User: The target is a DUF4164 domain-containing protein from Hyphomicrobiales.

Target sequence: MGRRLTADNKGEKTMTIKESLSELRGRIDDLQKRLGDKESEFSKDERVPAEHRAKVDAMQAQAEAVKEKLPTEENSVWDAVKHEVQRDMDALAQDFEHTVSYIDAHFREQK

Starting nanobody, numbered sequentially along the chain: EVQLVESGGGVVQPGGSLRLSCAASGFTVSKSVMYWYRQAAGIERELIASILISGLTDYVKSVKGRFTISRDNSENTMYLQMNSLRAEDTGLYYCATFPEDPETGTFDEHWGQGTLVTVSS

Structure prediction before any mutation:
């Protein structure tokens, strides 16, 4: 099995063990920015069908919904919701990476 | 080995309903982005619905409000409930998933064989 070369290791990939509220919120904020950047990029590319662009818009709404589950500080609410929100964030991040890669490979690919 | 097997297609009158199933093996449906495509004669396959890992669903305009994608994680199966069927819905319906190979960054394409839906007018 070969070593994977990716930029993913620049960010924090695993959040389930020690992630603070501030770190989780930061990851959500970063995803929201990346979603906005990709929505803008895809809206300018005629090769990207409207239904795939709409998926990016829906993920933006979902990211906001996930962020709204978070309390403002690490209290009993945080203790109660952190694993659910971490799981939701992980799913959304994977959905984003897949969707971008899918669009790139099927409509925009350069090899 | 990834396999997808569609079922549930048939002949139905306009306004009728069908439920398509996509039985999956070799991967976990709830951990994958899953798609329904359809292909009418002489036309390229078109994406009609998707369900994301998060559970978010999305539909093209022509089926939104009439079709519902869902999944049953205990059966590792995805569904497409099709209501208010129209003649233009006639075609071969495929489920698909496109896992990314983390080593290469390329996608494998996994398609079922398709299940035929005929809406006779």
């Amino acid at each position: 099995m070969g070593r994977r070369l990716t930029a993913d290791n620049k960010g924090e990939k695993t959040m389930t063990i020690k992630e603070s509220l501030s770190e989780l919120r930061g990851r959500i904020d970063d995803l929201q920015k990346r979603l906005g950047d990709k929505e803008s990029e895809f809206s300018k590319d005629e090769r990207v069908p409207a239904e795939h662009r709409a998926k990016v818009d829906a993920m933006q709404a979902q990211a906001e919904a996930v962020k709204e589950k978070l309390p403002t500080e690490e209290n009993s609410v945080w203790d109660a919701v952190k694993h659910e929100v971490q799981r939701d964030m992980d799913a959304l991040a994977q959905d984003f990476e897949h969707t971008v890669s899918y669009i790139d490979a099927h409509f925009r690919e350069q090899k | 080995e990834v396999q997808l097997v569609e079922s549930g297609g048939g002949v139905v009158q306009p306004g009728g309903s069908l439920r398509l199933s996509c039985a999956a093996s070799g991967f976990t449906v709830s951990k994958s982005v899953m798609y329904w495509y359809r292909q009418a004669a002489g036309i390229e396959r078109e994406l009609i619905a998707s369900i994301l890992i998060s559970g978010l669903t999305d539909y093209v305009k022509s089926v939104k409000g009439r079709f519902t994608i869902s999944r049953d994680n205990s059966e590792n199966t995805m569904y497409l409930q099709m209501n208010s069927l129209r003649a233009e819905d006639t075609g071969l319906y495929y489920c698909a998933t496109f896992p990314e190979d983390p080593e290469t960054g390329t996608f494998d394409e996994h398609w079922g064989q398709g299940t035929l839906v005929t809406v006779s007018s």

Expert: Every structure and binding outcome here comes from computation, not from measurement.

User: What does E103G in the binder do in the first round?

Expert: Predicted affinity decreases sharply. Binder E103, in CDR3, has no steady target contact, yet the glycine variant cannot be placed reliably on the target. The contacts don't explain this, though glycine may make the loop too flexible. The starting sequence remains the working design.

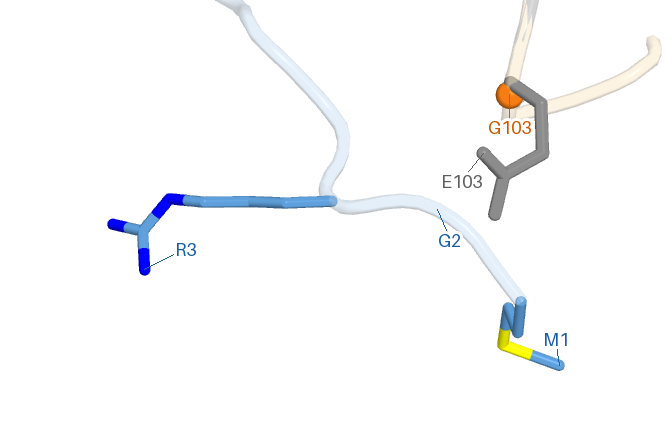
E103G is overlaid on the earlier pose near target M1, G2 and R3, with the old side chain gray, the new one orange and target residues blue. Throughout, dashed lines are the polar contacts of just the one model drawn; the text follows the consensus of the predictions, so the two can differ.

User: What about L52S+S54K+F107L?

Expert: This set is predicted to be very harmful and is dropped. In the binder's CDR2, L52 rests against target K55 and D95, while S54 hydrogen-bonds to target Q62 and D95. Binder F107 covers target H98, S101, Y102, A105 and H106. No convincing complex remains afterward, perhaps because packing surface shrinks and lysine crowds a small site, but the effects cannot be separated.

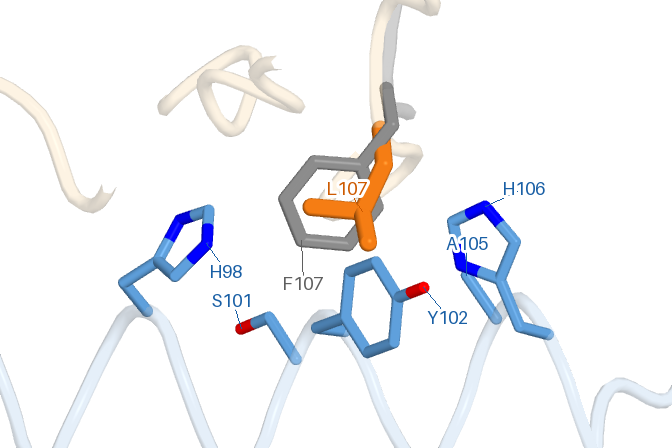
F107L is overlaid on the earlier pose beside target H98, S101, Y102, A105 and H106.

User: How does S50E+P102W fare?

Expert: Predicted affinity decreases greatly, so neither is kept. Binder S50 hydrogen-bonds to target K55, and binder P102 has no stable partner. Glutamate could in principle pair with that lysine, but the variant's binding mode is uncertain. Either a poorly accommodated charge or the exchange of a rigid proline for a bulky tryptophan could be responsible.

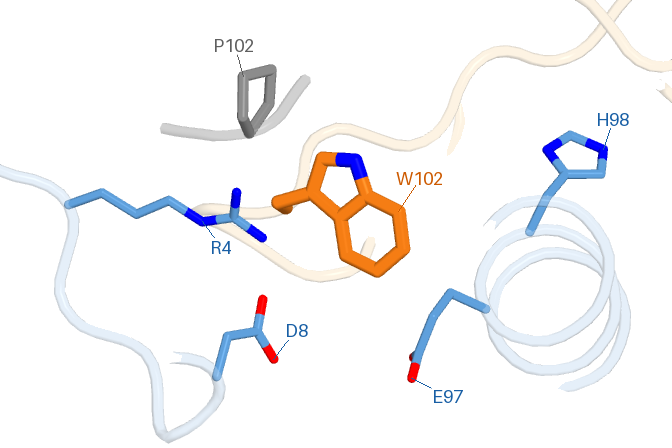
P102W is superimposed on the earlier pose with target R4, D8, E97 and H98.

User: And T57I by itself?

Expert: It is predicted to be helpful and enters the working design. Neither threonine nor isoleucine at this CDR2 position touches the target consistently, so the contacts offer no explanation. An indirect effect on the neighboring binder residues is possible.

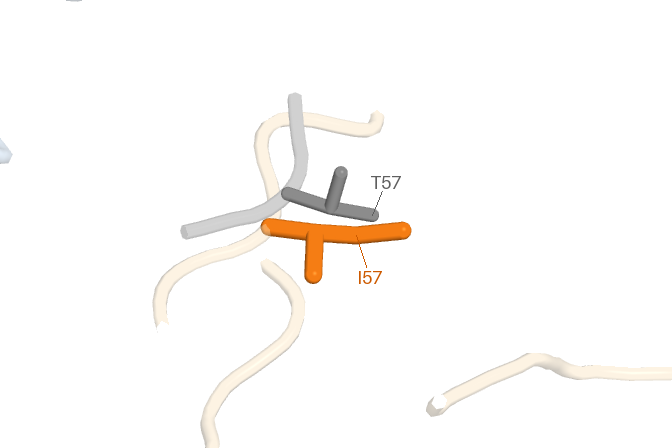
T57I is shown with no target residue close enough to draw.

User: With I57 in place, what does S50R+L56D+F107S do?

Expert: It causes a large decrease in predicted affinity and is discarded. Beforehand, binder S50 bonds to target K55, binder L56 lies against target A58, M59 and Q62, and binder F107 covers the patch around target Y102. The variant has no dependable pose. Arginine may repel the lysine, aspartate may suit the largely nonpolar patch poorly, and serine offers little of a ring's surface.

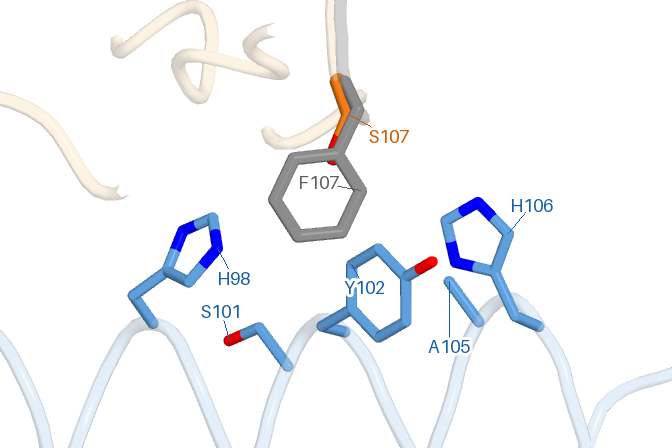
F107S is overlaid on the earlier pose near target H98, S101, Y102, A105 and H106.

User: What happens with S54Y+F98H+F107Y?

Expert: The combination is predicted to be strongly harmful, leaving the working design unchanged. Binder S54 bonds to target D95 through both side chain and backbone, and binder F98 and F107 both meet target Y102. The new contacts cannot be assigned with confidence. Tyrosine may be too large for the serine's site, or the more polar rings in CDR3 may pack less well.

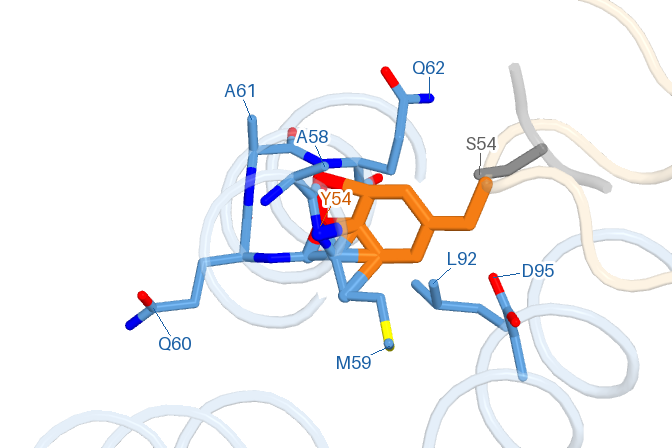
S54Y is shown among target residues including M59, Q62, L92 and D95.

User: What does the round with L52F+F107I give?

Expert: Predicted affinity increases greatly, and both substitutions are carried forward. Binder F52 keeps leucine's contacts with target K55 and D95 and also reaches M59, whose flexible, sulfur-containing side chain suits an aromatic partner. Binder I107 retains target S101 and A105 but gives up H98 and Y102. Elsewhere, binder E100 gains a hydrogen bond to target S101, while binder S50 loses its bond to target K55. Fuller packing by F52 is a plausible cause, though this round does not isolate it.

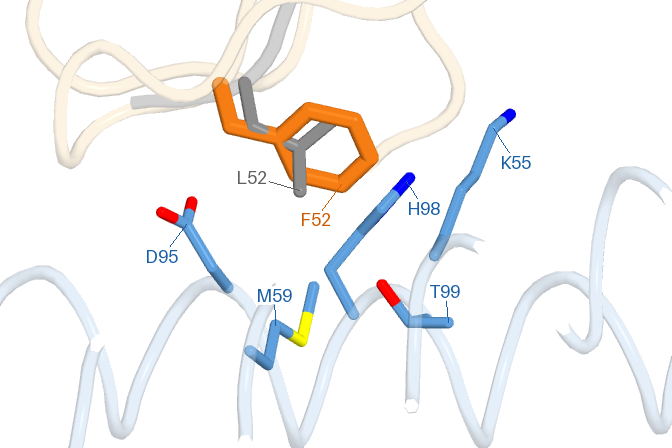
L52F is shown with target K55, M59, D95, H98 and T99.

User: From there, what about V33I+F52L?

Expert: Predicted affinity decreases steeply, so the binder keeps V33 and F52. V33, in CDR1, touches target H98, and F52 spans target K55, M59 and D95. The variant finds no clear placement. Since earlier designs dock with L52, the extra bulk of I33 may contribute, or leucine may be insufficient alongside binder I107.

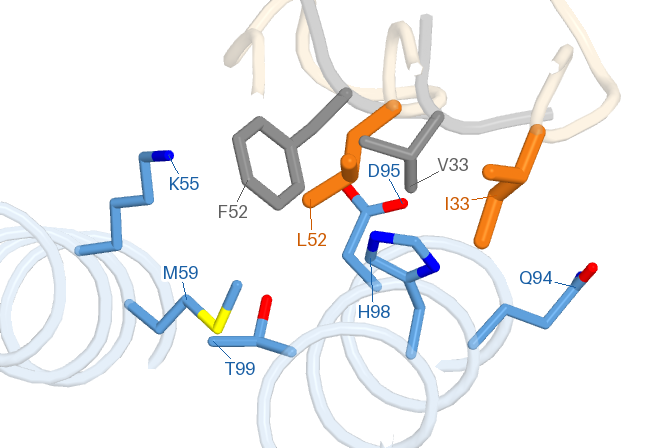
V33I+F52L is shown with target residues including K55, M59, D95 and H98.

User: How about E100R+I107F+E109D in CDR3?

Expert: These are predicted to be harmful together and are not adopted. Binder R100 preserves the hydrogen bond to target S101 and also presses against it, and binder F107 adds target Y102 and H106. However, binder D109 loses glutamate's faint contact with target H106, and binder Y35 no longer leans on target Y102. Local gains can evidently come with losses elsewhere, though no single substitution can be blamed.

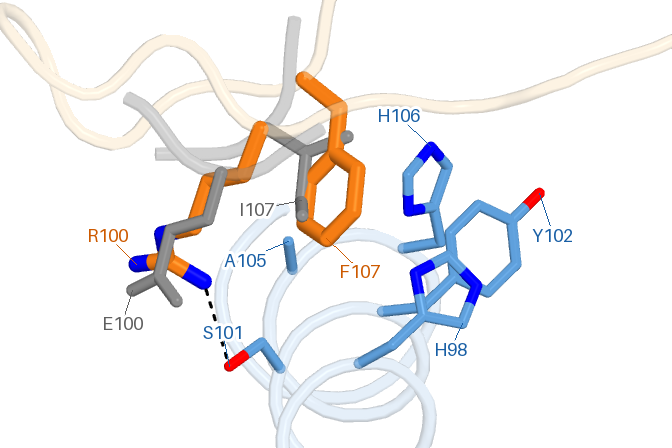
E100R+I107F is shown beside target H98, S101, Y102, A105 and H106.

User: And S32A+P99R+I107F?

Expert: Predicted affinity increases, making this the working design. Binder positions 32 and 99 have no lasting target contact before or after. Binder F107 adds target H98 and Y102 to the S101 and A105 that isoleucine reaches. Binder F98 also picks up target H98, while binder E100 loses its bond to target S101. Packing among the rings may help, but I107F is also in the previous round's losing set, so its companions appear to matter.

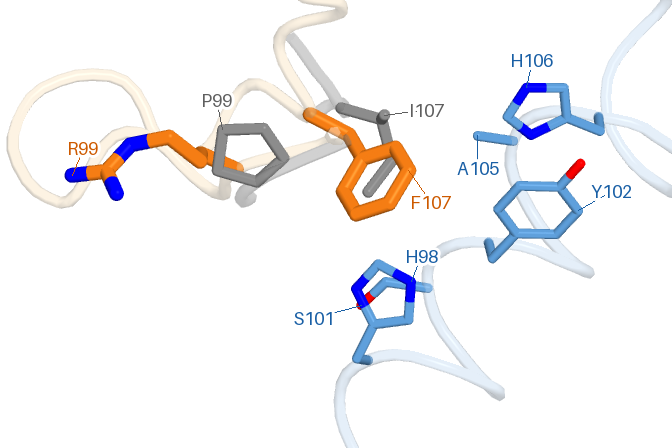
P99R+I107F is shown with target H98, S101, Y102, A105 and H106.

User: What does I53Y do?

Expert: It is predicted to be very harmful, and isoleucine stays. Binder I53 sits against target A91, Q94 and D95. Tyrosine keeps the latter two and the backbone bond to D95, but loses A91. Binder L56 also leaves target A58 and M59, and binder F98 leaves target H98. New contacts from binder E100 to target S101 and binder F107 to target H106 do not compensate. The larger ring may shift how CDR2 sits.

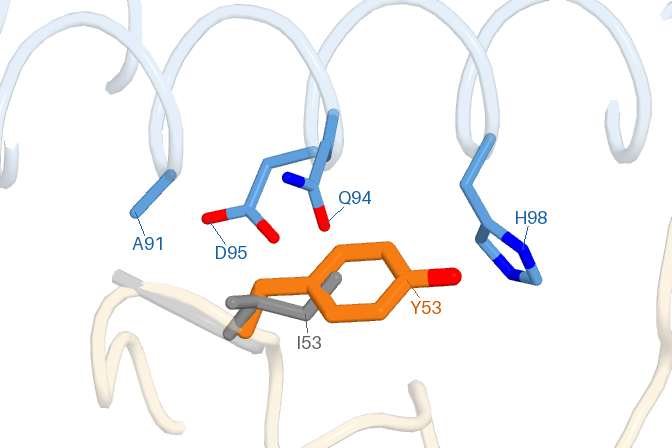
I53Y is shown beside target A91, Q94, D95 and H98.

User: What comes of V33S+F52L+F107Q?

Expert: A large decrease in predicted affinity rules this set out. Binder V33 and F107 both contact target H98 in the working design, and binder F52 reaches target M59. With all three smaller or more polar, no trustworthy complex emerges, which suggests that too much nonpolar packing is lost.

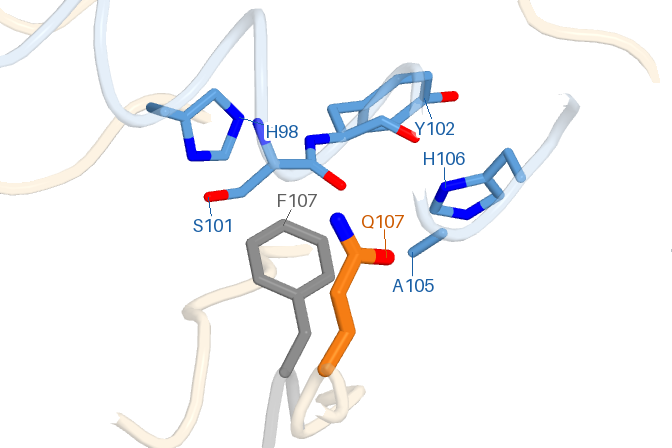
F107Q is superimposed on the earlier pose with target H98, S101, Y102, A105 and H106.

User: What about F52L+F98Y+D101P?

Expert: Predicted affinity decreases, and the working design stands. Binder L52 holds only target D95, losing K55 and M59, although binder S50 regains its bond to that lysine. Binder Y98 keeps target H98 and Y102 but loses H106. Binder position 101 has no steady contact either way. Thinner packing is a reasonable explanation, with each substitution's share unknown.

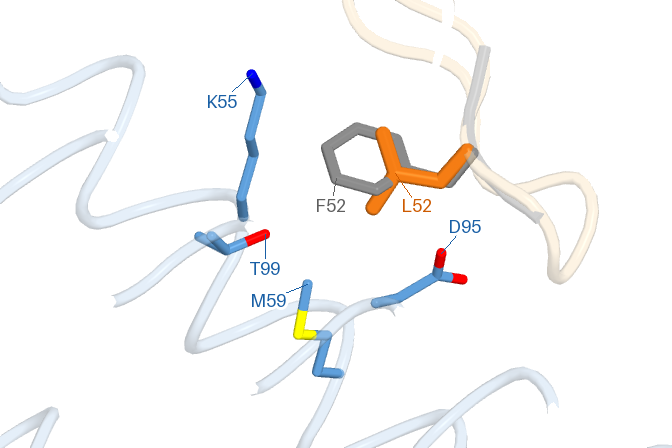
F52L is shown with target K55, M59, D95 and T99.

User: How does Y35R+F98L+F107L turn out?

Expert: It is predicted to be severely harmful and is set aside. Binder Y35 hydrogen-bonds to target H98 and, like binder F98 and F107, nestles against target H98 and Y102. Without these rings, the nanobody's position is unresolved. Dismantling the aromatic cluster probably costs both shape fit and the tyrosine's hydrogen bond.

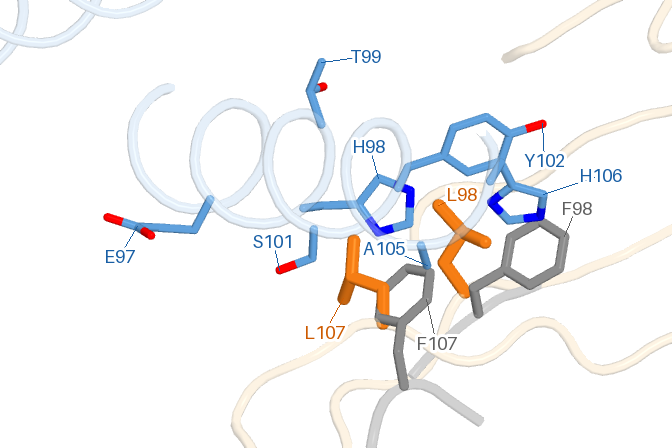
F98L+F107L is overlaid on the earlier pose near target residues including H98, Y102 and H106.

User: And F52R alone?

Expert: Predicted affinity decreases sharply, so F52 is retained. Its ring lies across target K55, M59 and D95, whereas the arginine variant has no reliable binding mode. Although arginine might pair with the aspartate, it would also bring positive charge beside the lysine and methionine. This site seems to prefer a sizable nonpolar group despite its charged neighbors.

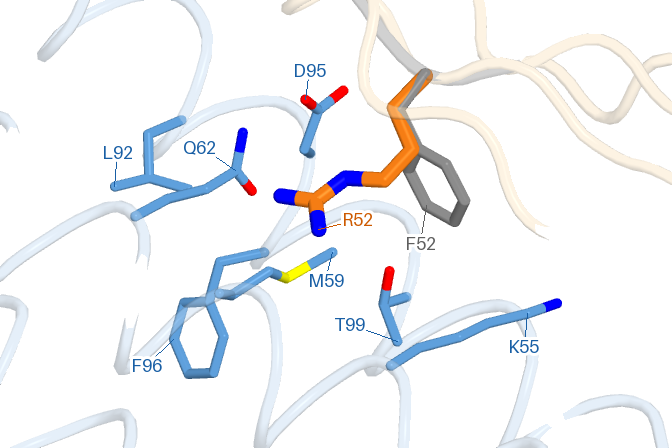
F52R is overlaid on the earlier pose among target residues including K55, M59 and D95.

User: What does D58F do?

Expert: This substitution is predicted to be helpful and is kept. Binder D58 touches target K55, and phenylalanine maintains that contact while extending to target A58. Nearby, binder S54 gains contact with target L92 and loses its hydrogen bond to target Q62. The ring plausibly suits the alanine methyl group and the hydrocarbon stem of lysine.

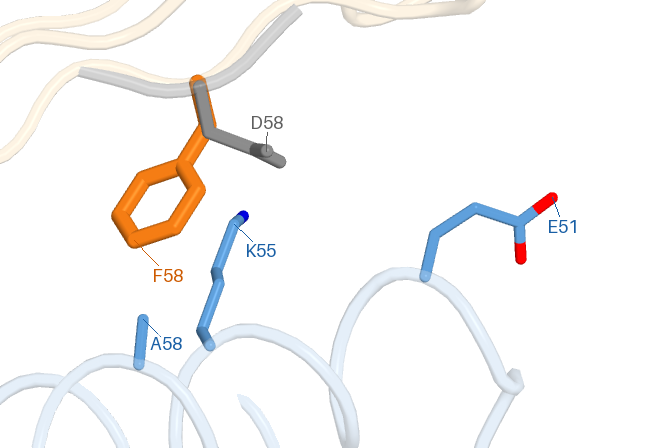
D58F is shown with target E51, K55 and A58.

User: Which design is best overall?

Expert: It is the working design carrying S32A+L52F+T57I+D58F+P99R, with a confidently modelled interface and a large increase in predicted affinity over the start.

Final sequence: EVQLVESGGGVVQPGGSLRLSCAASGFTVSKAVMYWYRQAAGIERELIASIFISGLIFYVKSVKGRFTISRDNSENTMYLQMNSLRAEDTGLYYCATFREDPETGTFDEHWGQGTLVTVSS

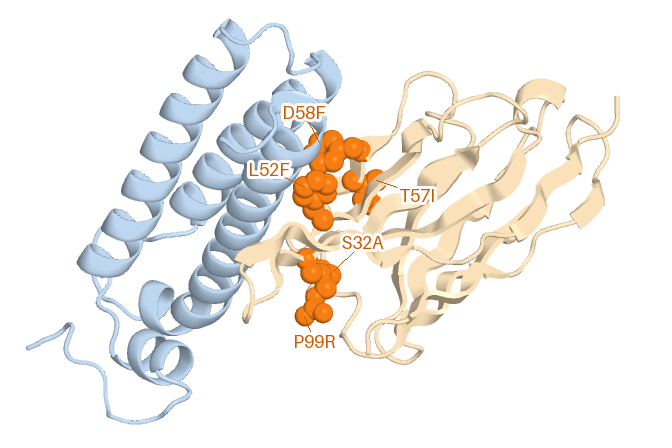
The whole final complex shows the target in pale blue and the binder in pale orange, with side chains that differ from the start as orange spheres.

User: What does this target want from a binder?

Expert: The predictions favor nonpolar packing against the target's helices, supported by hydrogen bonds. In the binder's CDR2, that means aromatic F52 and F58 with aliphatic L56 over target K55, A58 and M59. Binder I53 fits against target A91 and Q94, and the small, polar binder S54 bonds to target D95.

Around target H98 and Y102, they favor the binder's compact V33 and aromatic Y35, Y37, F98 and F107, with the tyrosines supplying hydrogen bonds. Isoleucine is also workable at binder position 107 alongside F52. Binder I57 is favored without a steady contact, while A32 and P99R are supported only as part of a combination.

The clearest substitutions to avoid are F52R, I53Y and E103G, each predicted to be very harmful alone. Combinations that enlarge binder S54 or strip several rings from the interface also fare poorly. A charged target residue need not call for an opposite charge: beside target K55, the predictions prefer phenylalanine to aspartate.